# Tuning a minibinder against a CheW-like domain

The starting design is a helical, 89-residue minibinder that lays its second helix across a CheW-like domain-containing protein from Gammaproteobacteria, with its first and third helices adding contacts. Every structure and outcome here is a computed prediction, and none comes from an experiment.

Target sequence: MTELQIDSGLLQTEVDSLFVSIQGHRLLVPAAGVAEVVQQVVCEPVNEPDWLIGWMEWRLQRIPLVSFEGLDGTGGSPSQGRMALVLHAMTDNQKFNFFALQIQGFPHLMRMTPADLMQEMSSECHPFAMMAVAMDSWQALIPDLEKLENYLSEQLYP

Starting binder: GFSMKDVGEIFREVLSLYEEIRPKYSLKEQGQLVGAFAIFYMEAIELLRKGEDAKIALDKLLEDIELVAGEEDVKRFKEIVERYEERNR

Structure prediction before any mutation:
């Protein structure tokens, strides 16, 4: 490493990421964590908790469809999104292998490097956000996937 | 090997240390460190999904930190990582 000076001062690691819209926020999610983008999602709605849209059937499984917006505790209006981002469960919870986030449009695939990201936002953005990042033309939250999975496990699969 | 839990814990400790030391660094250096942390988290998840060793992402994170941070701070970041490496033996 000391024999070659990196122009940006950082390694040129590239990670394929999905940039998605939700109500009032954008999310940046590693593409490898996404199992499928489902259009025109149909689910069995529930009334409680507020952050659970309902249960959807996906590949012969019943998985939760979650409002990321609803997890911030403000009790805001439900999202109007008709699409779902199905995510792989990454923990060893042994209760579910997939869950889904409601989203407001087809994700954009973006290849990201350290030089593409910087934090310009205050750190208190969302209780299930790991951090907020910004680029010249957009801002996004990186979700705390482990915290989210643990919360779903505790609330939906006790 | 490193789990999703280890990745999350390392990331939170790294961010906590960064918040303590950030006043010593320029806005450019702060952006470089934040970018390195974000990419580390994203790459570690990618590696875990592929069944690969997330230590690869950790090594790259430390190399990026070495390019930006002062030697005393680099030591502190390395100590965080070493604790998790010892826990996984």
């Amino acid at each position: 490493m000391t024999e070659l000076q990196i122009d940006s001062g950082l390694l040129q690691t590239e990670v394929d990421s999905l940039f998605v819209s939700i109500q009032g926020h954008r999310l940046l999610v590693p593409a490898a964590g996404v199992a499928e983008v489902v259009q025109q999602v149909v689910c069995e709605p529930v009334n409680e908790p507020d952050w659970l849209i309902g249960w959807m059937e996906w590949r012969l499984q019943r998985i939760p469809l979650v409002s990321f917006e609803g997890l911030d505790g403000t009790g805001g209006s439900p999202s109007q999104g008709r699409m779902a981002l199905v995510l792989h469960a990454m923990t060893d919870n042994q209760k579910f292998n997939f869950f889904a986030l409601q989203i407001q449009g087809f994700p954009h695939l973006m290849r990201m490097t350290p030089a593409d990201l910087m934090q310009e936002m205050s750190s208190e953005c969302h209780p299930f956000a790991m951090m907020a990042v910004a680029m010249d033309s957009w801002q996004a939250l990186i979700p705390d996937l482990e915290k989210l999975e643990n919360y779903l496990s505790e609330q939906l699969y006790p | 090997g490193f789990s999703m839990k280890d990745v999350g814990e390392i990331f939170r400790e790294v961010l906590s240390l960064y918040e303590e030391i950030r006043p010593k660094y320029s806005l450019k250096e702060q952006g470089q460190l934040v970018g390195a942390f974000a990419i580390f988290y994203m790459e570690a998840i990618e590696l875990l999904r592929k069944g690969e060793d997330a230590k690869i992402a950790l090594d790259k994170l430390l190399e990026d930190i070495e390019l930006v941070a002062g030697e005393e701070d680099v030591k502190r970041f390395k100590e965080i990582v070493e604790r998790y490496e010892e826990r996984n033996r």

On binder helix 2, Ile39, Tyr41 and Met42 meet largely hydrophobic target strands and loops, while Arg49 reaches target His88. Helix 1 sits by the target's Met130, Asp144 and Glu146, and helix 3 by its Leu10 and Leu11.

Each trial mutates the incumbent, the best design so far. Mutations carry forward only when they score above it.

## 1. What does M42I + D64N do?

Binder Met42 nestles against the target's Val15, Leu28, Val29 and Pro30, while binder Asp64 hydrogen-bonds to the backbone of target Leu11. The pair scores about level with the incumbent. Asn64 keeps that bond, and Ile42 retains Val15 and Pro30, which may be packing enough.

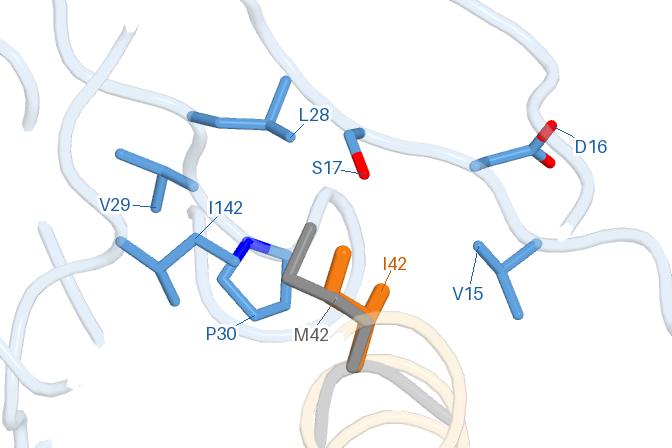
M42I near target Val15, Leu28 and Pro30, with the old side chain gray, the new one orange and target residues blue. Dashes in these pictures mark polar contacts in a single prediction; the discussion ignores those that don't recur across predictions.

## 2. How does G8R + R12H fare?

Binder Gly8 only grazes the target, while Arg12, a turn along, forms salt bridges with target Asp144 and Glu146. The calculation disfavors the pair. Arg8 takes over the bridge to Asp144 and His12 rests against target Met130, but neither forms one with Glu146, a possible source of the cost.

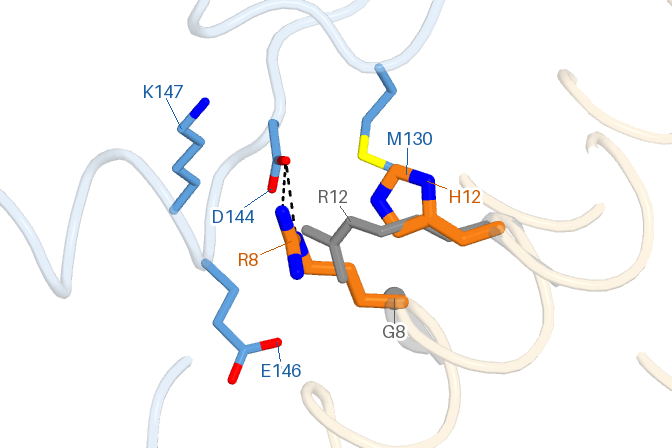
G8R + R12H near target Met130, Asp144 and Glu146.

## 3. Does E63L matter?

Glu63, on binder helix 3, touches target Leu11. The prediction hardly moves. Leu63 makes no lasting contact, suggesting that the original one contributes little.

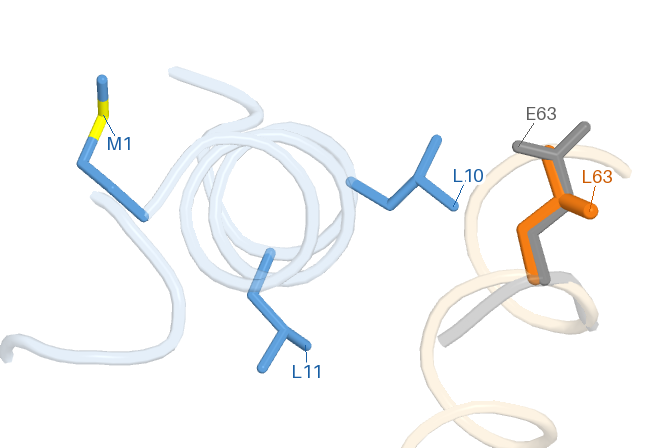
E63L near target Leu10 and Leu11.

## 4. What comes of I45L + L67K?

Binder Ile45 leans on target Pro30, and binder Leu67 on target Gly9 and Leu10. Together the mutations are expected to hurt. Leu45 keeps Pro30 and adds target Met90, while Lys67 merely brushes target Ser8. Lost hydrophobic contact at 67 could be responsible, though neither mutation is tested alone.

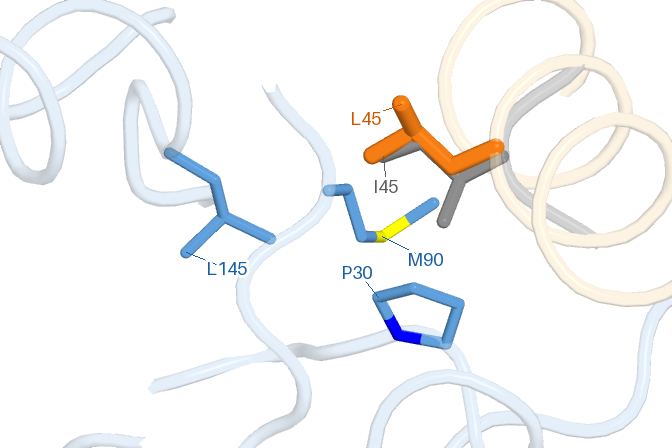
I45L near target Pro30, Met90 and Leu145.

## 5. How does G35Y + Y41W compare?

Binder Gly35 skims target Pro114 and Leu117. Binder Tyr41 lies against the target's Met130 and Ile142 and hydrogen-bonds to its backbone at Pro143 and Leu145. The result is roughly a tie. Trp41 keeps the packing without the hydrogen bonds, and Tyr35 reaches target Met112, Thr113 and Pro114. Added aromatic surface may offset the lost bonds.

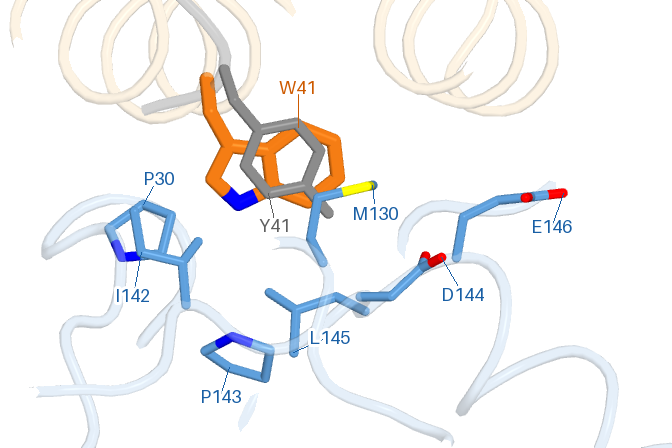
Y41W near target Met130, Ile142 and Leu145.

## 6. What about G35Y alone?

Binder Gly35 has no side chain to offer the target loop around Pro114. Tyrosine leaves the prediction essentially unchanged. It hydrogen-bonds to the target backbone at Thr13 and Met112, but binder Ile39 loses target Thr113, Pro114 and Leu117, so the two may compete for one surface.

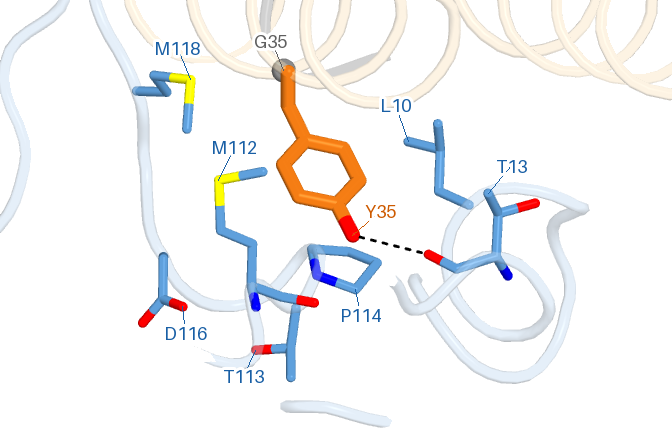
G35Y near target Thr13, Met112 and Pro114.

## 7. Where does R49Q + L67S land?

Binder Arg49 touches the target's Ala32 and Met90 and hydrogen-bonds to its His88, while binder Leu67 covers target Gly9 and Leu10. This variant scores below the incumbent. Gln49 loses the hydrogen bond and Met90, and Ser67 keeps only Leu10. Either shortened side chain could be to blame.

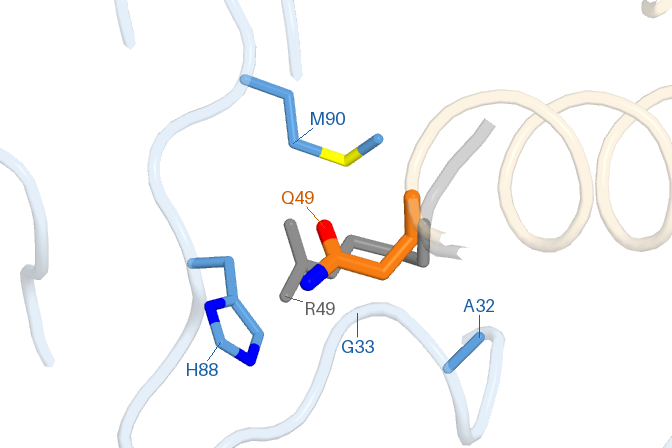
R49Q near target Ala32, His88 and Met90.

## 8. What does Q32E change?

Binder Gln32 hydrogen-bonds to the backbone of target Ser8 and touches target Leu10. The calculation has no real preference. Glu32 holds neither contact, hinting that these ties to the target's N-terminal stretch are dispensable.

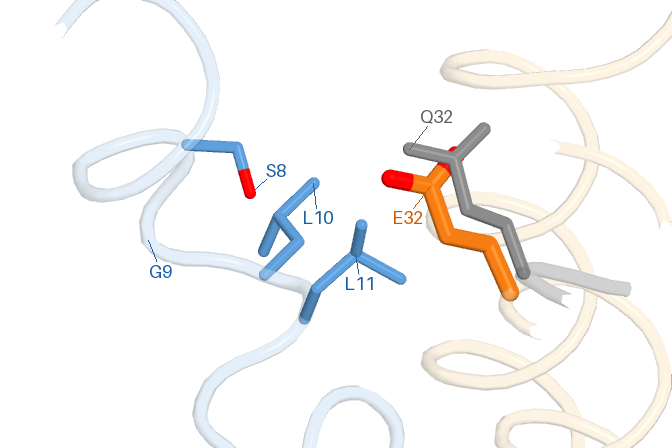
Q32E near target Ser8 and Leu10.

## 9. How does M42Y + R49T play out?

Binder Met42 occupies the target patch around Val15 and Pro30, and binder Arg49 bonds to target His88. The combination is predicted to destabilize the complex. Tyr42 adds hydrogen bonds to the target's Ser17 and Leu28 backbone, while Thr49 bonds to the backbone of target Ala32 but leaves His88 and Met90. Losing arginine's reach may outweigh the new bonds, though tyrosine could carry its own cost.

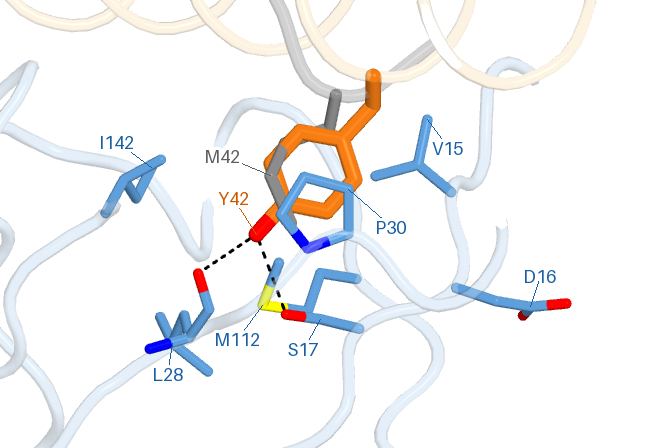
M42Y near target Val15, Ser17 and Leu28.

## 10. What happens with I39A?

Binder Ile39 spans the target's Thr13, Val15, Met112, Thr113, Pro114 and Leu117. Alanine scores about the same. It keeps only Pro114, and the contacts do not explain why so much packing can go.

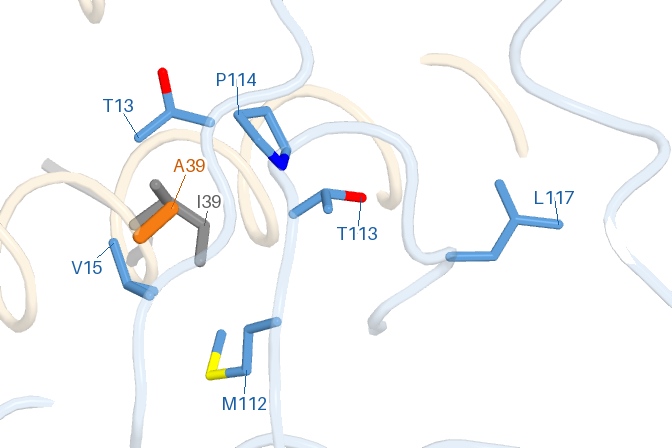
I39A near target Val15, Met112 and Pro114.

## 11. How does Y41I fare?

Binder Tyr41 combines packing against target Met130 and Ile142 with hydrogen bonds to the target backbone. Isoleucine scores far below the incumbent. It still touches both side chains but cannot make the bonds. Since Trp41 also lacks them and is tolerated alongside G35Y, the likelier requirement is a large aromatic ring.

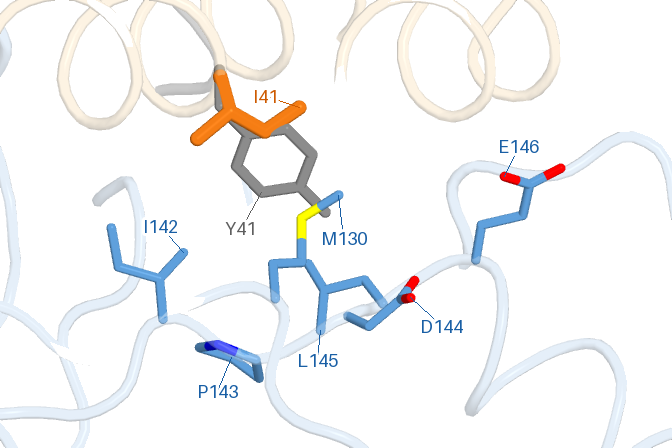
Y41I near target Met130, Ile142, Pro143 and Leu145.

## 12. Does L48M make a difference?

Binder Leu48 rests against target Met90. The mutation is expected neither to help nor to hurt. Met48 meets the same partner, so either hydrophobic side chain seems to serve.

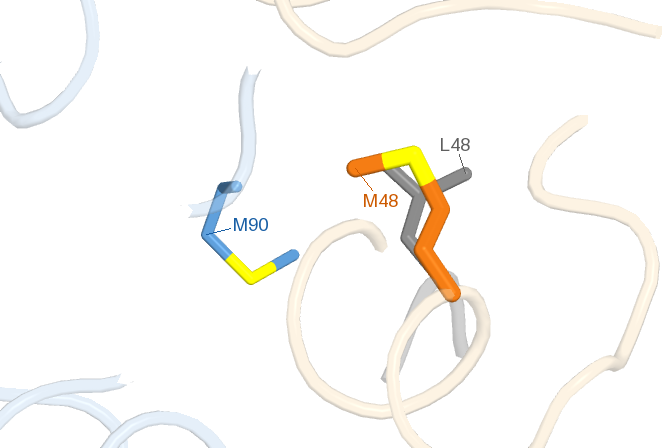
L48M beside target Met90.

## 13. What does M4L do?

Met4, on binder helix 1, touches target Met90 and Glu146. Leucine is favored by the calculation, and this design becomes the incumbent. Leu4 keeps both partners and adds target Leu145, which binder Ile45 now also touches. The branched, less flexible side chain may fit this hydrophobic corner more snugly.

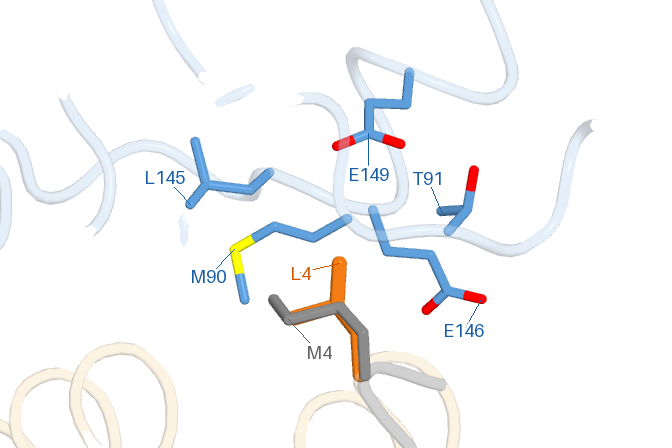
M4L near target Met90, Leu145 and Glu146.

## 14. How does I39F compare?

Binder Ile39 sits between the target's Thr13 and Val15 and its Met112 to Pro114 stretch. Phenylalanine roughly matches the incumbent. The ring adds target Glu14 and Leu117, but binder Glu46 ends up near the like-charged target Asp16, perhaps cancelling any gain.

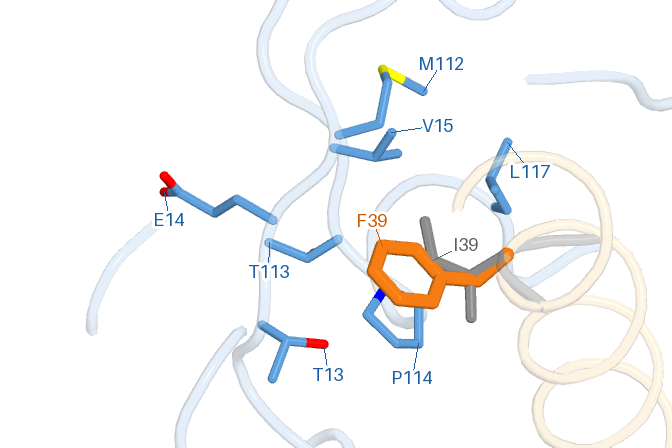
I39F near target Glu14, Met112 and Leu117.

## 15. What comes of R49L?

Binder Arg49 stretches across target Ala32, Gly33, His88 and Met90, hydrogen-bonding to the histidine. Leucine is expected to hurt. It keeps Ala32 and Met90 but loses Gly33 and His88, suggesting that hydrophobic contact alone cannot replace a long side chain with a polar tip.

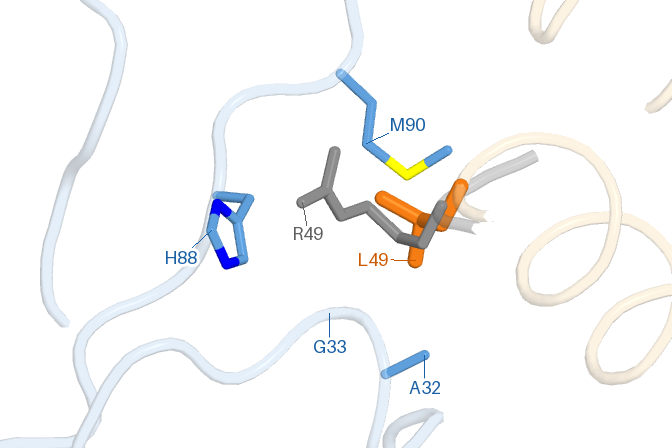
R49L near target Ala32, His88 and Met90.

## 16. Where does R49Q + E63A land?

Binder Arg49 bonds to target His88, and binder Glu63 touches target Leu11. The pair is disfavored by the calculation. Gln49 keeps the hydrogen bond this time but loses target Gly33 and Met90, while Ala63 scarcely reaches the target. Because E63L is neutral, suspicion falls on position 49, where the bond alone may not suffice.

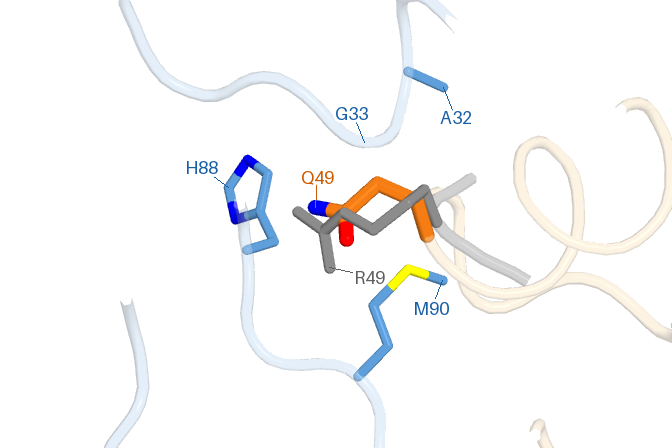
R49Q near target Gly33, His88 and Met90.

## 17. What happens with I39F + K60Q?

Binder Ile39 lies between target Val15 and Pro114, and binder Lys60 touches target Leu11. The pair is predicted to stabilize the complex and joins M4L in the incumbent.

Phe39 adds target Glu14, and Gln60 switches to Pro114. Binder Gln32 trades target Ser8 and Leu10 for Leu117, while binder Gly31 gains a backbone-to-backbone hydrogen bond with target Met118. Closer engagement of this loop may explain the gain. I39F alone is neutral, so K60Q appears to matter, whether by itself or together with the ring.

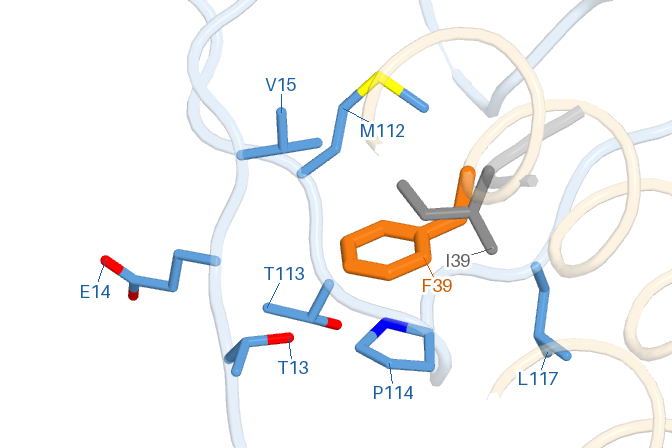
I39F near target Glu14, Val15 and Pro114.

## 18. What does S3K change?

Ser3, in a binder loop, has no regular partner on the target. Lysine scores about even with the incumbent and is not kept. It forms a salt bridge with target Asp92, while binder Gln60 loses target Pro114. A bridge at the rim, probably exposed to water, may be worth little.

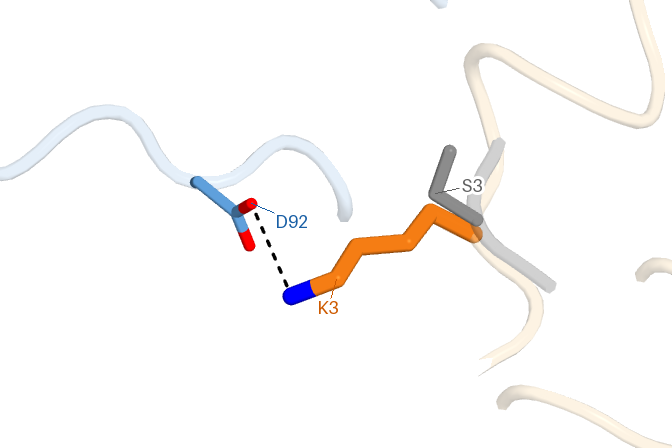
S3K beside target Asp92.

## The resulting design

The best design overall carries M4L + I39F + K60Q. It scores above the start, and its interface is predicted with confidence.

Final binder: GFSLKDVGEIFREVLSLYEEIRPKYSLKEQGQLVGAFAFFYMEAIELLRKGEDAKIALDQLLEDIELVAGEEDVKRFKEIVERYEERNR

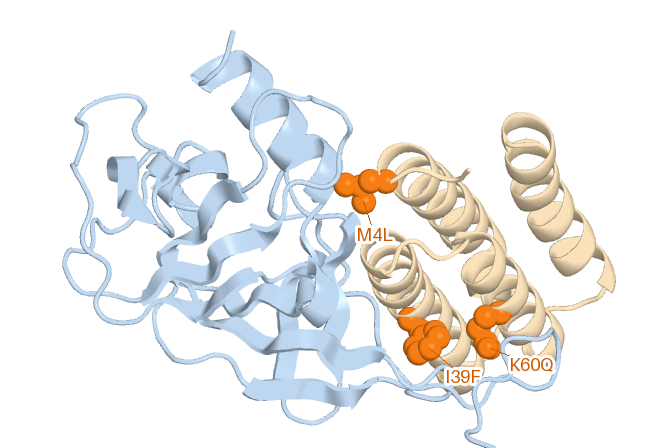
The final complex, with the target pale blue, the binder pale orange and the side chains that differ from the start as orange spheres.

## What does this target want from a binder?

The predictions favor a large aromatic at binder position 41, against target Met130 and Ile142, and arginine at 49, reaching across target Ala32, His88 and Met90. They prefer leucine to methionine at binder position 4, beside target Leu145, and favor binder Phe39 with Gln60 around target Pro114. More tentatively, they support keeping binder Arg12 near target Asp144 and hydrophobic side chains at binder positions 42 and 67.

They argue most strongly against trading the ring at 41 for isoleucine, and every variant that replaces Arg49 is disfavored. Binder positions 32, 35, 48 and 63 tolerate the single mutations tried. Extra contacts alone are a poor guide, since new hydrogen bonds at 35 and a new salt bridge at 3 both leave predicted binding about where it was.